The starting design was a 73-residue helical minibinder, set mainly through its third and fourth helices against a sheet and adjoining loops of ThiS, a bacterial thiamine biosynthesis protein. All structures and effects described here were computed, not measured.

Target sequence: MQNAIKIHVNGEARTCRSGATVSDLLTELDIKTERVAVELNLEILDRAALGQRQIKDGDRVEIMSFIGGGSF

Starting design: PSLAEQAEGVLAFMRENLPDLFARVVPSPRDYAAAKRMIMELLKLVDFEAYSEAEKIEIARNMLEMYERRKAQ

In silico complex, binder last:
Amino acid sequence: MQNAIKIHVNGEARTCRSGATVSDLLTELDIKTERVAVELNLEILDRAALGQRQIKDGDRVEIMSFIGGGSF
Amino acid sequence: PSLAEQAEGVLAFMRENLPDLFARVVPSPRDYAAAKRMIMELLKLVDFEAYSEAEKIEIARNMLEMYERRKAQ
């Protein structure tokens, strides 16, 4: 229904819907936001930005997971 | 310790525990400075010292791989 855009996540091509936020992408990938750091086009995003920053066609997203009980 | 000091600690940890990966990804002083800046940003989001040694090794590997991918762009 919505237009798809093409992005790269950790070096792998994928699609997501036009208008998706970084948080929406993480949800689609079943990734908990508190468990990861995200770099969008070489900018490491703070946690509040994940729900606000929209993904654009051609964006490069790097997701780094943390493991264990540490807090963010 | 300051974020810079904490990042130096992470880099030392990487060198000691992941020496082959560290040497491949951070072969130069320029790479060292750039990786340190990235690690300082990541340390704003994660309390590296709260993790066990095994967890720190995995996080450190992920940090090095993140830097490696950034370099390839």

The binder's Leu42, Leu45, Val46, Tyr51, Ile59, Met63 and Met66 covered a nonpolar surface formed by target Ala37, Ile44, Met64, Phe66 and Ile67. Its Asn62 hydrogen-bonded to the target backbone, while Arg69 and Arg70 formed salt bridges with target Glu62 and Glu39, respectively.

The first mutant combined Leu42 to Phe with Tyr51 to Gln, replacing residues that lay against target Ile44 and Ile67, respectively. The pair was predicted to reduce affinity. No reliable pose emerged, though a bulkier ring at 42 or the loss of one at 51 could have spoiled the fit.

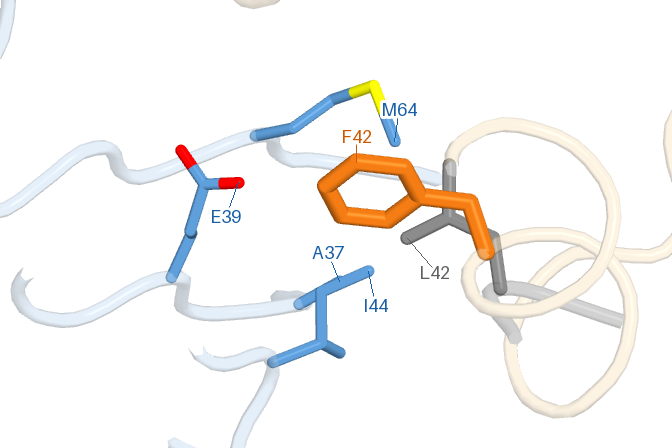
Leu42 to Phe near target Ala37, Glu39, Ile44 and Met64, with the old side chain gray, the new one orange and target residues blue. Each close-up shows one of several predicted models, with close polar atoms joined by dashes; only those that persist from model to model count as bonds in the text.

Tyr51 to Ser and Met63 to Tyr altered the residues touching target Ile67 and Met64. When they were introduced, predicted binding declined sharply. The binder's placement became uncertain; serine offers little nonpolar surface, and tyrosine may be too rigid to replace methionine.

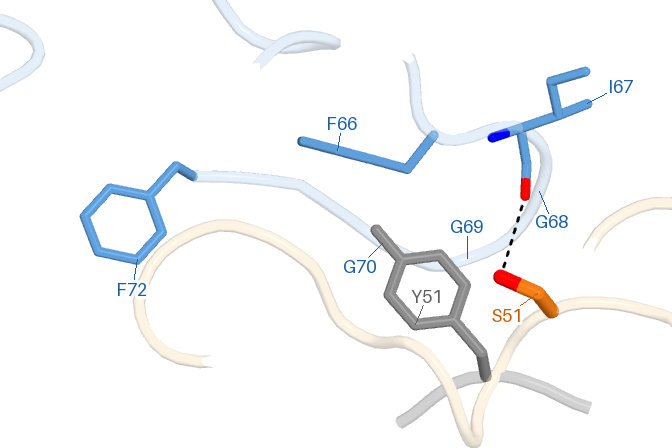
Tyr51 to Ser near target Phe66, Ile67 and Gly68.

Glu41 to Trp was paired with Arg70 to Phe. The glutamate grazed target Ile44, while the arginine bridged to target Glu39 and leaned on target Leu42. This mutant was predicted to weaken binding. Its pose was unresolved, but phenylalanine cannot form a salt bridge, which may have contributed.

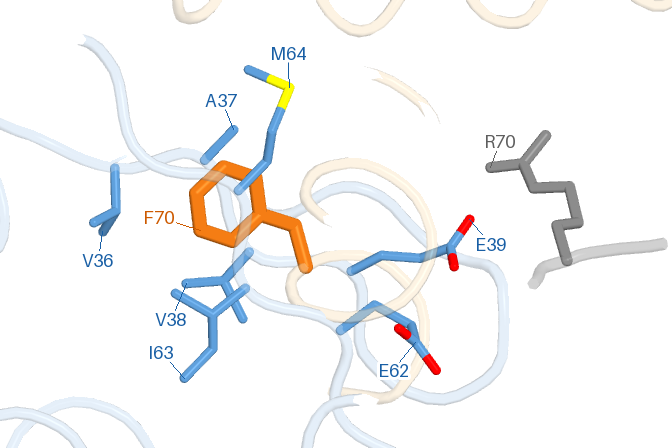
Arg70 to Phe, laid onto the earlier pose, near target Ala37, Glu39, Glu62 and Met64.

Leu42 to Ile and Arg70 to Leu changed the contact with target Ile44 and the bridge to target Glu39. Engineered into the starting design, they loosened modelled binding. No dependable pose resulted, leaving the lost charge and the altered branching as possible causes.

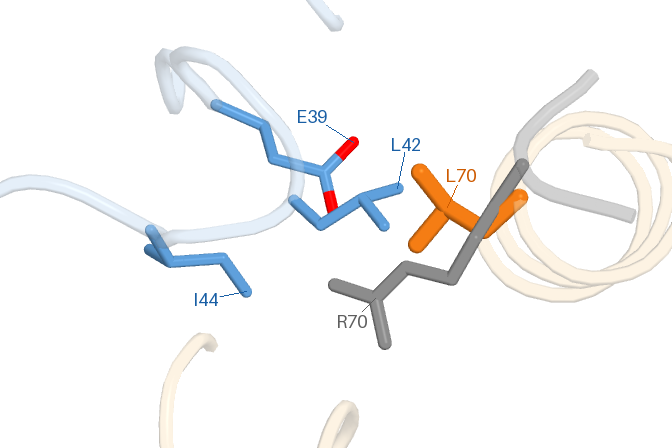
Arg70 to Leu near target Glu39, Leu42 and Ile44.

Ile59 to Leu and Met66 to Leu both fell in the fourth helix, where Ile59 touched target Phe66 and Met66 touched target Glu62 and Met64. The pair was predicted to enhance affinity and was carried forward. Both leucines kept those partners, and the binder's Tyr51 gained a hydrogen bond to the backbone of target Ile67. Leucine suits a helix better than isoleucine and is less flexible than methionine, so either mutation might have steadied the packing.

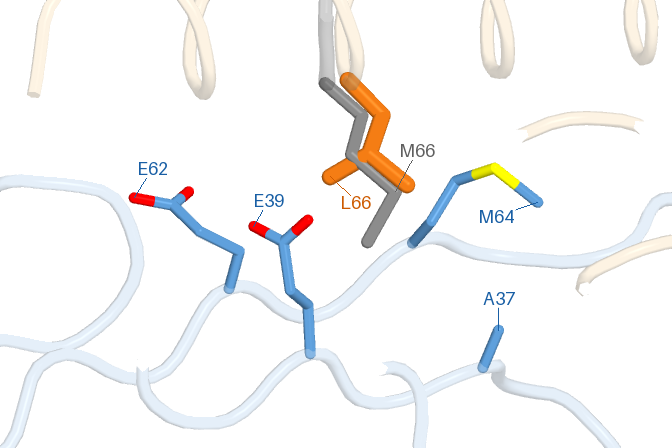
Met66 to Leu near target Ala37, Glu39, Glu62 and Met64.

Next came Asn62 to Asp and Arg70 to Gln. The asparagine touched target Met64 and bonded to the backbone of target Ser65; the arginine held target Glu39 and now also the backbone of target Leu42. With these mutations in the best design so far, predicted binding fell steeply. The pose was uncertain, but aspartate lacks asparagine's hydrogen-bond donor and glutamine lacks arginine's charge, and either loss could matter.

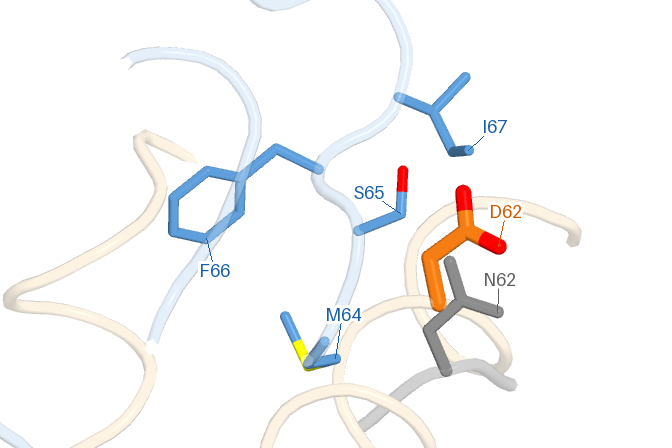
Asn62 to Asp, laid onto the earlier pose, near target Met64, Ser65, Phe66 and Ile67.

Leu42 to Asn and Glu58 to Asp replaced a leucine nestled against target Ile44 and Met64 and a glutamate resting on target Ile67. Binding was computed to be much weaker, and no trustworthy pose remained. A polar amide probably suits that greasy patch poorly, and aspartate has less reach.

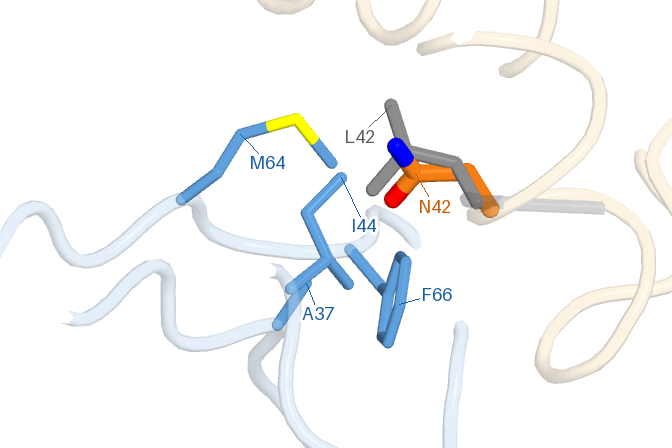
Leu42 to Asn, laid onto the earlier pose, near target Ala37, Ile44, Met64 and Phe66.

Leu59 to Val and Arg69 to Ile changed the contact with target Phe66 and the salt bridge to target Glu62. Together they greatly loosened predicted binding. The complex could not be placed reliably. Besides removing bulk and charge, the mutations put two β-branched residues into a helix, which may have unsettled it.

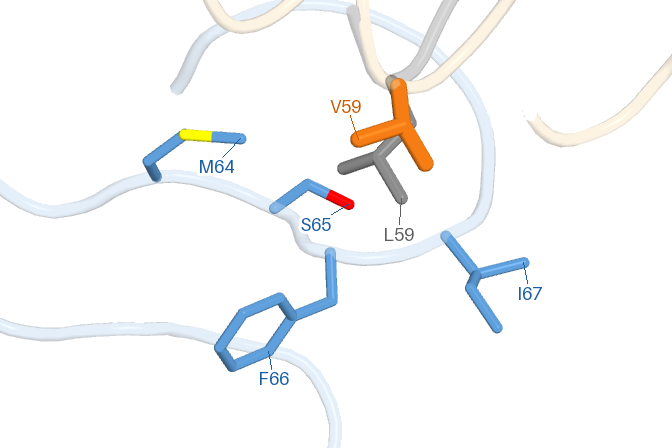
Leu59 to Val near target Met64, Ser65, Phe66 and Ile67.

Val46 to Ile enlarged a loop residue touching target Phe66, while Arg70 to Phe replaced the partner of target Glu39 and Leu42. The mutant was predicted to reduce affinity severely. Ile46 still met target Phe66 and Phe70 lay on target Leu42, but the arginine's polar bonds were gone. Binder Glu58 and Asn62 gained hydrogen bonds to the target backbone, whereas Tyr51 lost its own, and Leu66 and Arg69 stopped packing against target Glu62. Nonpolar contact apparently could not make up for these losses.

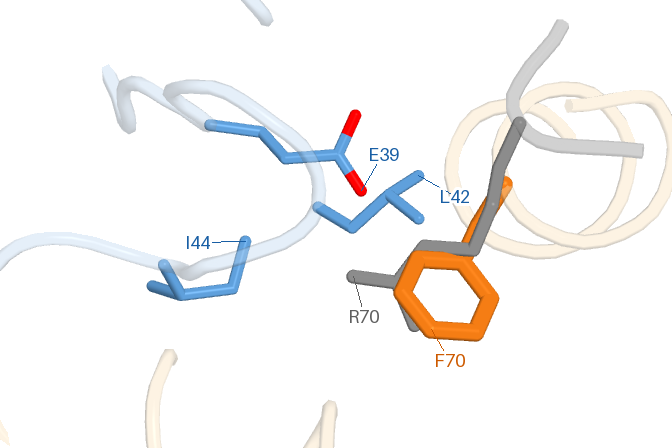
Arg70 to Phe near target Glu39, Leu42 and Ile44.

Pro29 to Ala, at a site without lasting target contact, accompanied Leu66 to Met, beside target Glu62 and Met64. When both were introduced, modelled binding declined. The restored methionine kept those partners and added target Glu39, while Ala29 stayed clear of the target, so the contacts did not explain the decline.

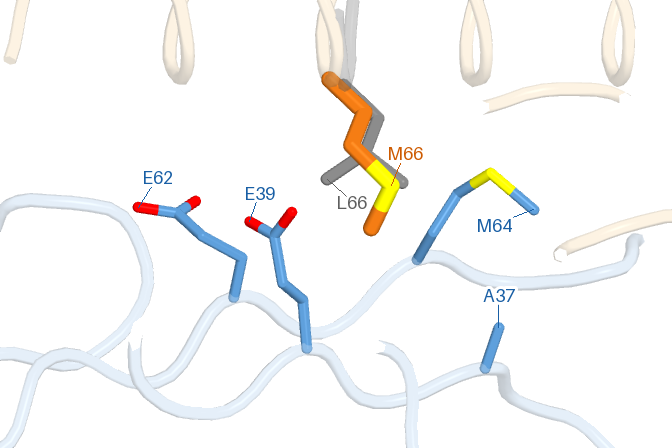
Leu66 to Met near target Ala37, Glu39, Glu62 and Met64.

Leu42 to Ile and Arg70 to Lys were conservative changes to the residue on target Ile44 and Met64 and the one holding target Glu39 and Leu42. They were predicted to weaken binding greatly, and the pose became uncertain. Since nonpolar character and charge were both retained, leucine's shape or arginine's forked hydrogen-bonding group may have been important.

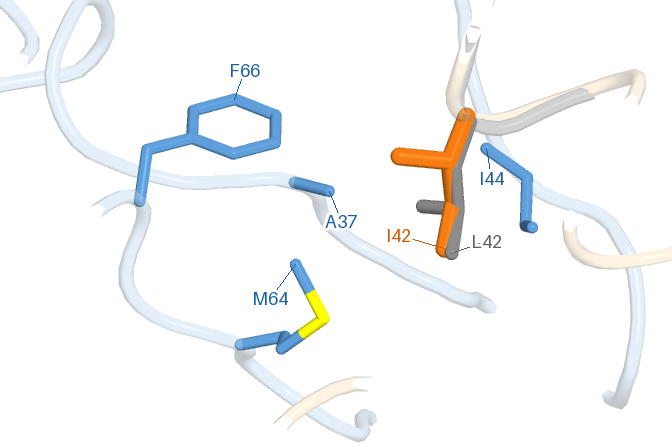
Leu42 to Ile, laid onto the earlier pose, near target Ala37, Ile44, Met64 and Phe66.

Glu41 to Trp and Val46 to Ile enlarged residues lying against target Ile44 and Phe66. Built into the best design so far, they loosened computed binding considerably. Both kept their partners, and binder Arg70 added packing against target Glu39. Crowding was possible, but the contacts showed no clear cause.

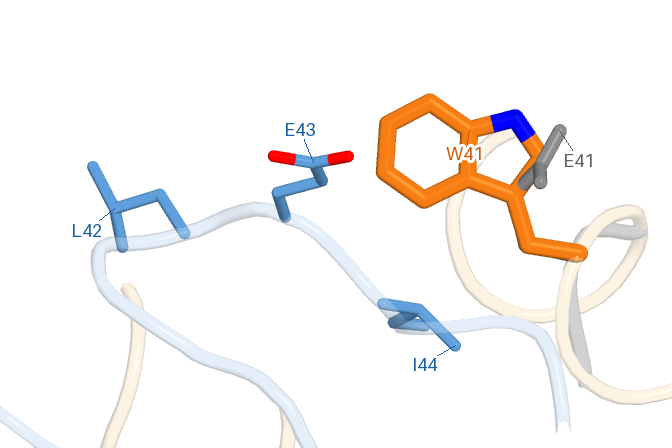
Glu41 to Trp near target Leu42, Glu43 and Ile44.

Glu8 to Asp and Lys36 to Ala, in the first and third helices, involved residues with no persistent hold on the target. The pair was predicted to enhance affinity and was kept. Neither new residue engaged ThiS. Binder Asn62 gained a hydrogen bond to the backbone of target Phe66, while Leu45 lost contact with that residue and Tyr51 lost its backbone bond. Any benefit was presumably indirect.

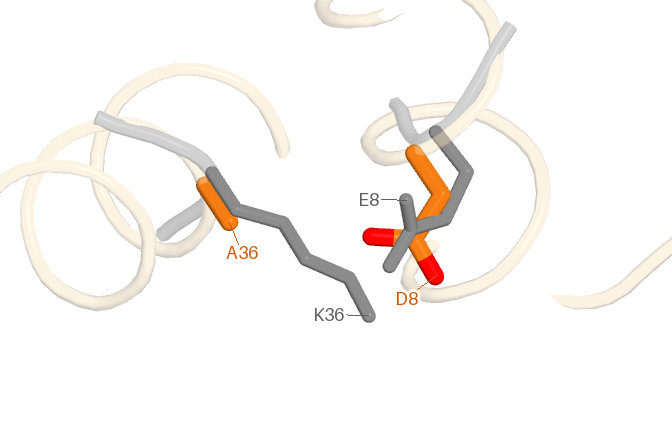
Glu8 to Asp and Lys36 to Ala, with no target residue close enough to be drawn.

Glu16 to Lys, away from the interface, was combined with Leu66 to Met, against target Glu62 and Met64. Predicted binding dropped sharply on their introduction. Lys16 made no lasting contact, Met66 traded target Glu62 for Glu39, and binder Asn62 lost its bond to target Phe66. Both returns to methionine had thus fared worse, suggesting a preference for leucine, although neither was tested alone.

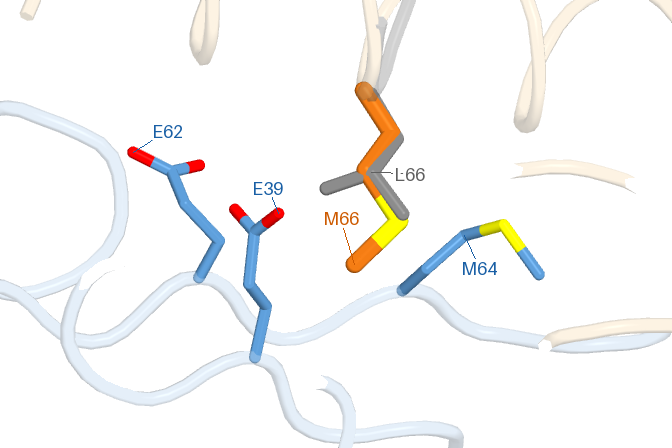
Leu66 to Met near target Glu39, Glu62 and Met64.

Met38 to Leu and Met40 to Ala changed one residue that just brushed target Ile44 and another with no regular partner. They were predicted to strengthen binding and were carried forward. Leu38 now rested properly on target Ile44, while Ala40 stayed out of contact. Binder Leu66 and Gln73 stopped packing against target Glu62 and Arg60, respectively. Better cover of Ile44 was a plausible reason for the gain, though the alanine may have contributed.

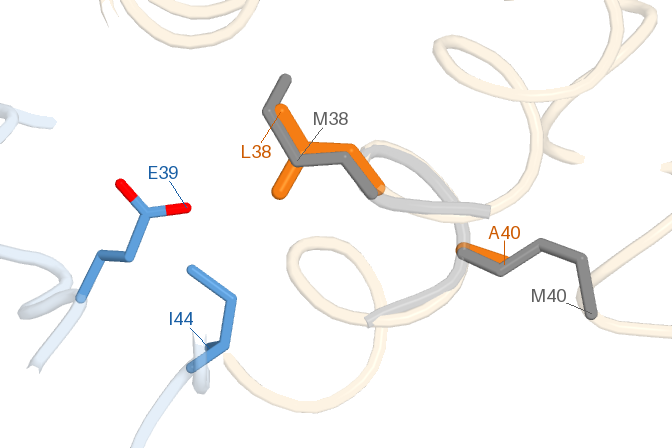
Met38 to Leu and Met40 to Ala near target Glu39 and Ile44.

Leu66 to Pro and Gln73 to Tyr replaced a leucine on target Met64 and a terminal glutamine hydrogen-bonded to target Glu62. The mutations drastically loosened modelled binding, leaving no credible pose. Proline, which lacks a backbone amide hydrogen, probably disrupted the fourth helix, obscuring any effect of the tyrosine.

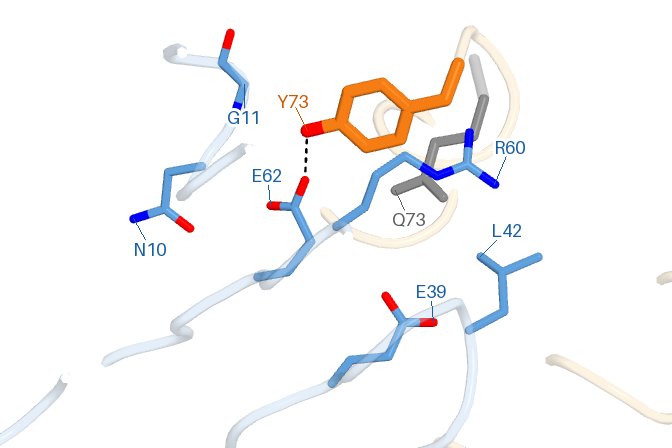
Gln73 to Tyr near target Asn10, Glu39, Arg60 and Glu62.

Leu59 to Ile and Arg70 to Leu altered the contact with target Phe66 and the bonds to target Glu39 and the Leu42 backbone. The pair was predicted to be strongly affinity-reducing. Ile59 touched target Phe66 and Ile67, and binder Leu45 gained contacts with target Arg47 and Phe66. Leu70, however, lay against target Glu39 and Glu62 without offsetting their charge, a likely penalty.

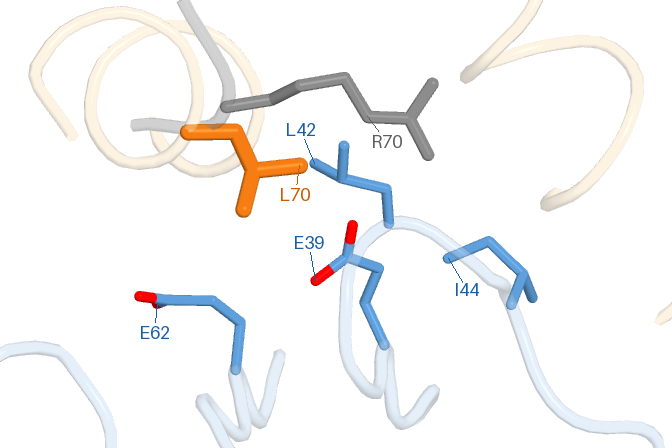
Arg70 to Leu near target Glu39, Leu42, Ile44 and Glu62.

The best design overall carried Glu8 to Asp, Lys36 to Ala, Met38 to Leu, Met40 to Ala, Ile59 to Leu and Met66 to Leu. It had a confidently modelled interface and was predicted to bind far better than the start.

Final design: PSLAEQADGVLAFMRENLPDLFARVVPSPRDYAAAARLIAELLKLVDFEAYSEAEKIELARNMLELYERRKAQ

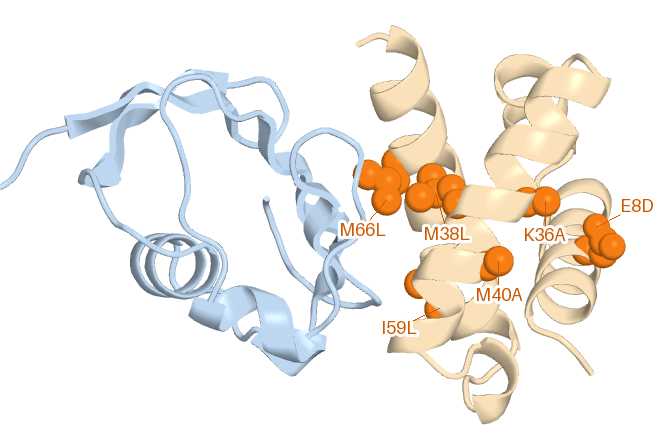
The final complex, with the target pale blue, the binder pale orange and side chains that differ from the start as orange spheres.

Against ThiS, the predictions favored a closely fitted nonpolar core: binder Leu38 and Leu42 on target Ile44, Leu45 on target Ala37, Met63 and Leu66 on target Met64, Val46 and Leu59 on target Phe66, and Tyr51 on target Ile67. Around it they favored an amide at binder position 62, bonding to the backbone of target Ser65 and Phe66, and arginines at 69 and 70 facing target Glu62 and Glu39. Every mutant that replaced the binder's Leu42 or Arg70 fared worse, even with similar side chains. The predictions also argued against extra bulk at 41 and 46, small or polar replacements for Tyr51, and β-branched residues or proline at the tested sites in the fourth helix. Because mutations always came in pairs, each single-position preference remains an inference.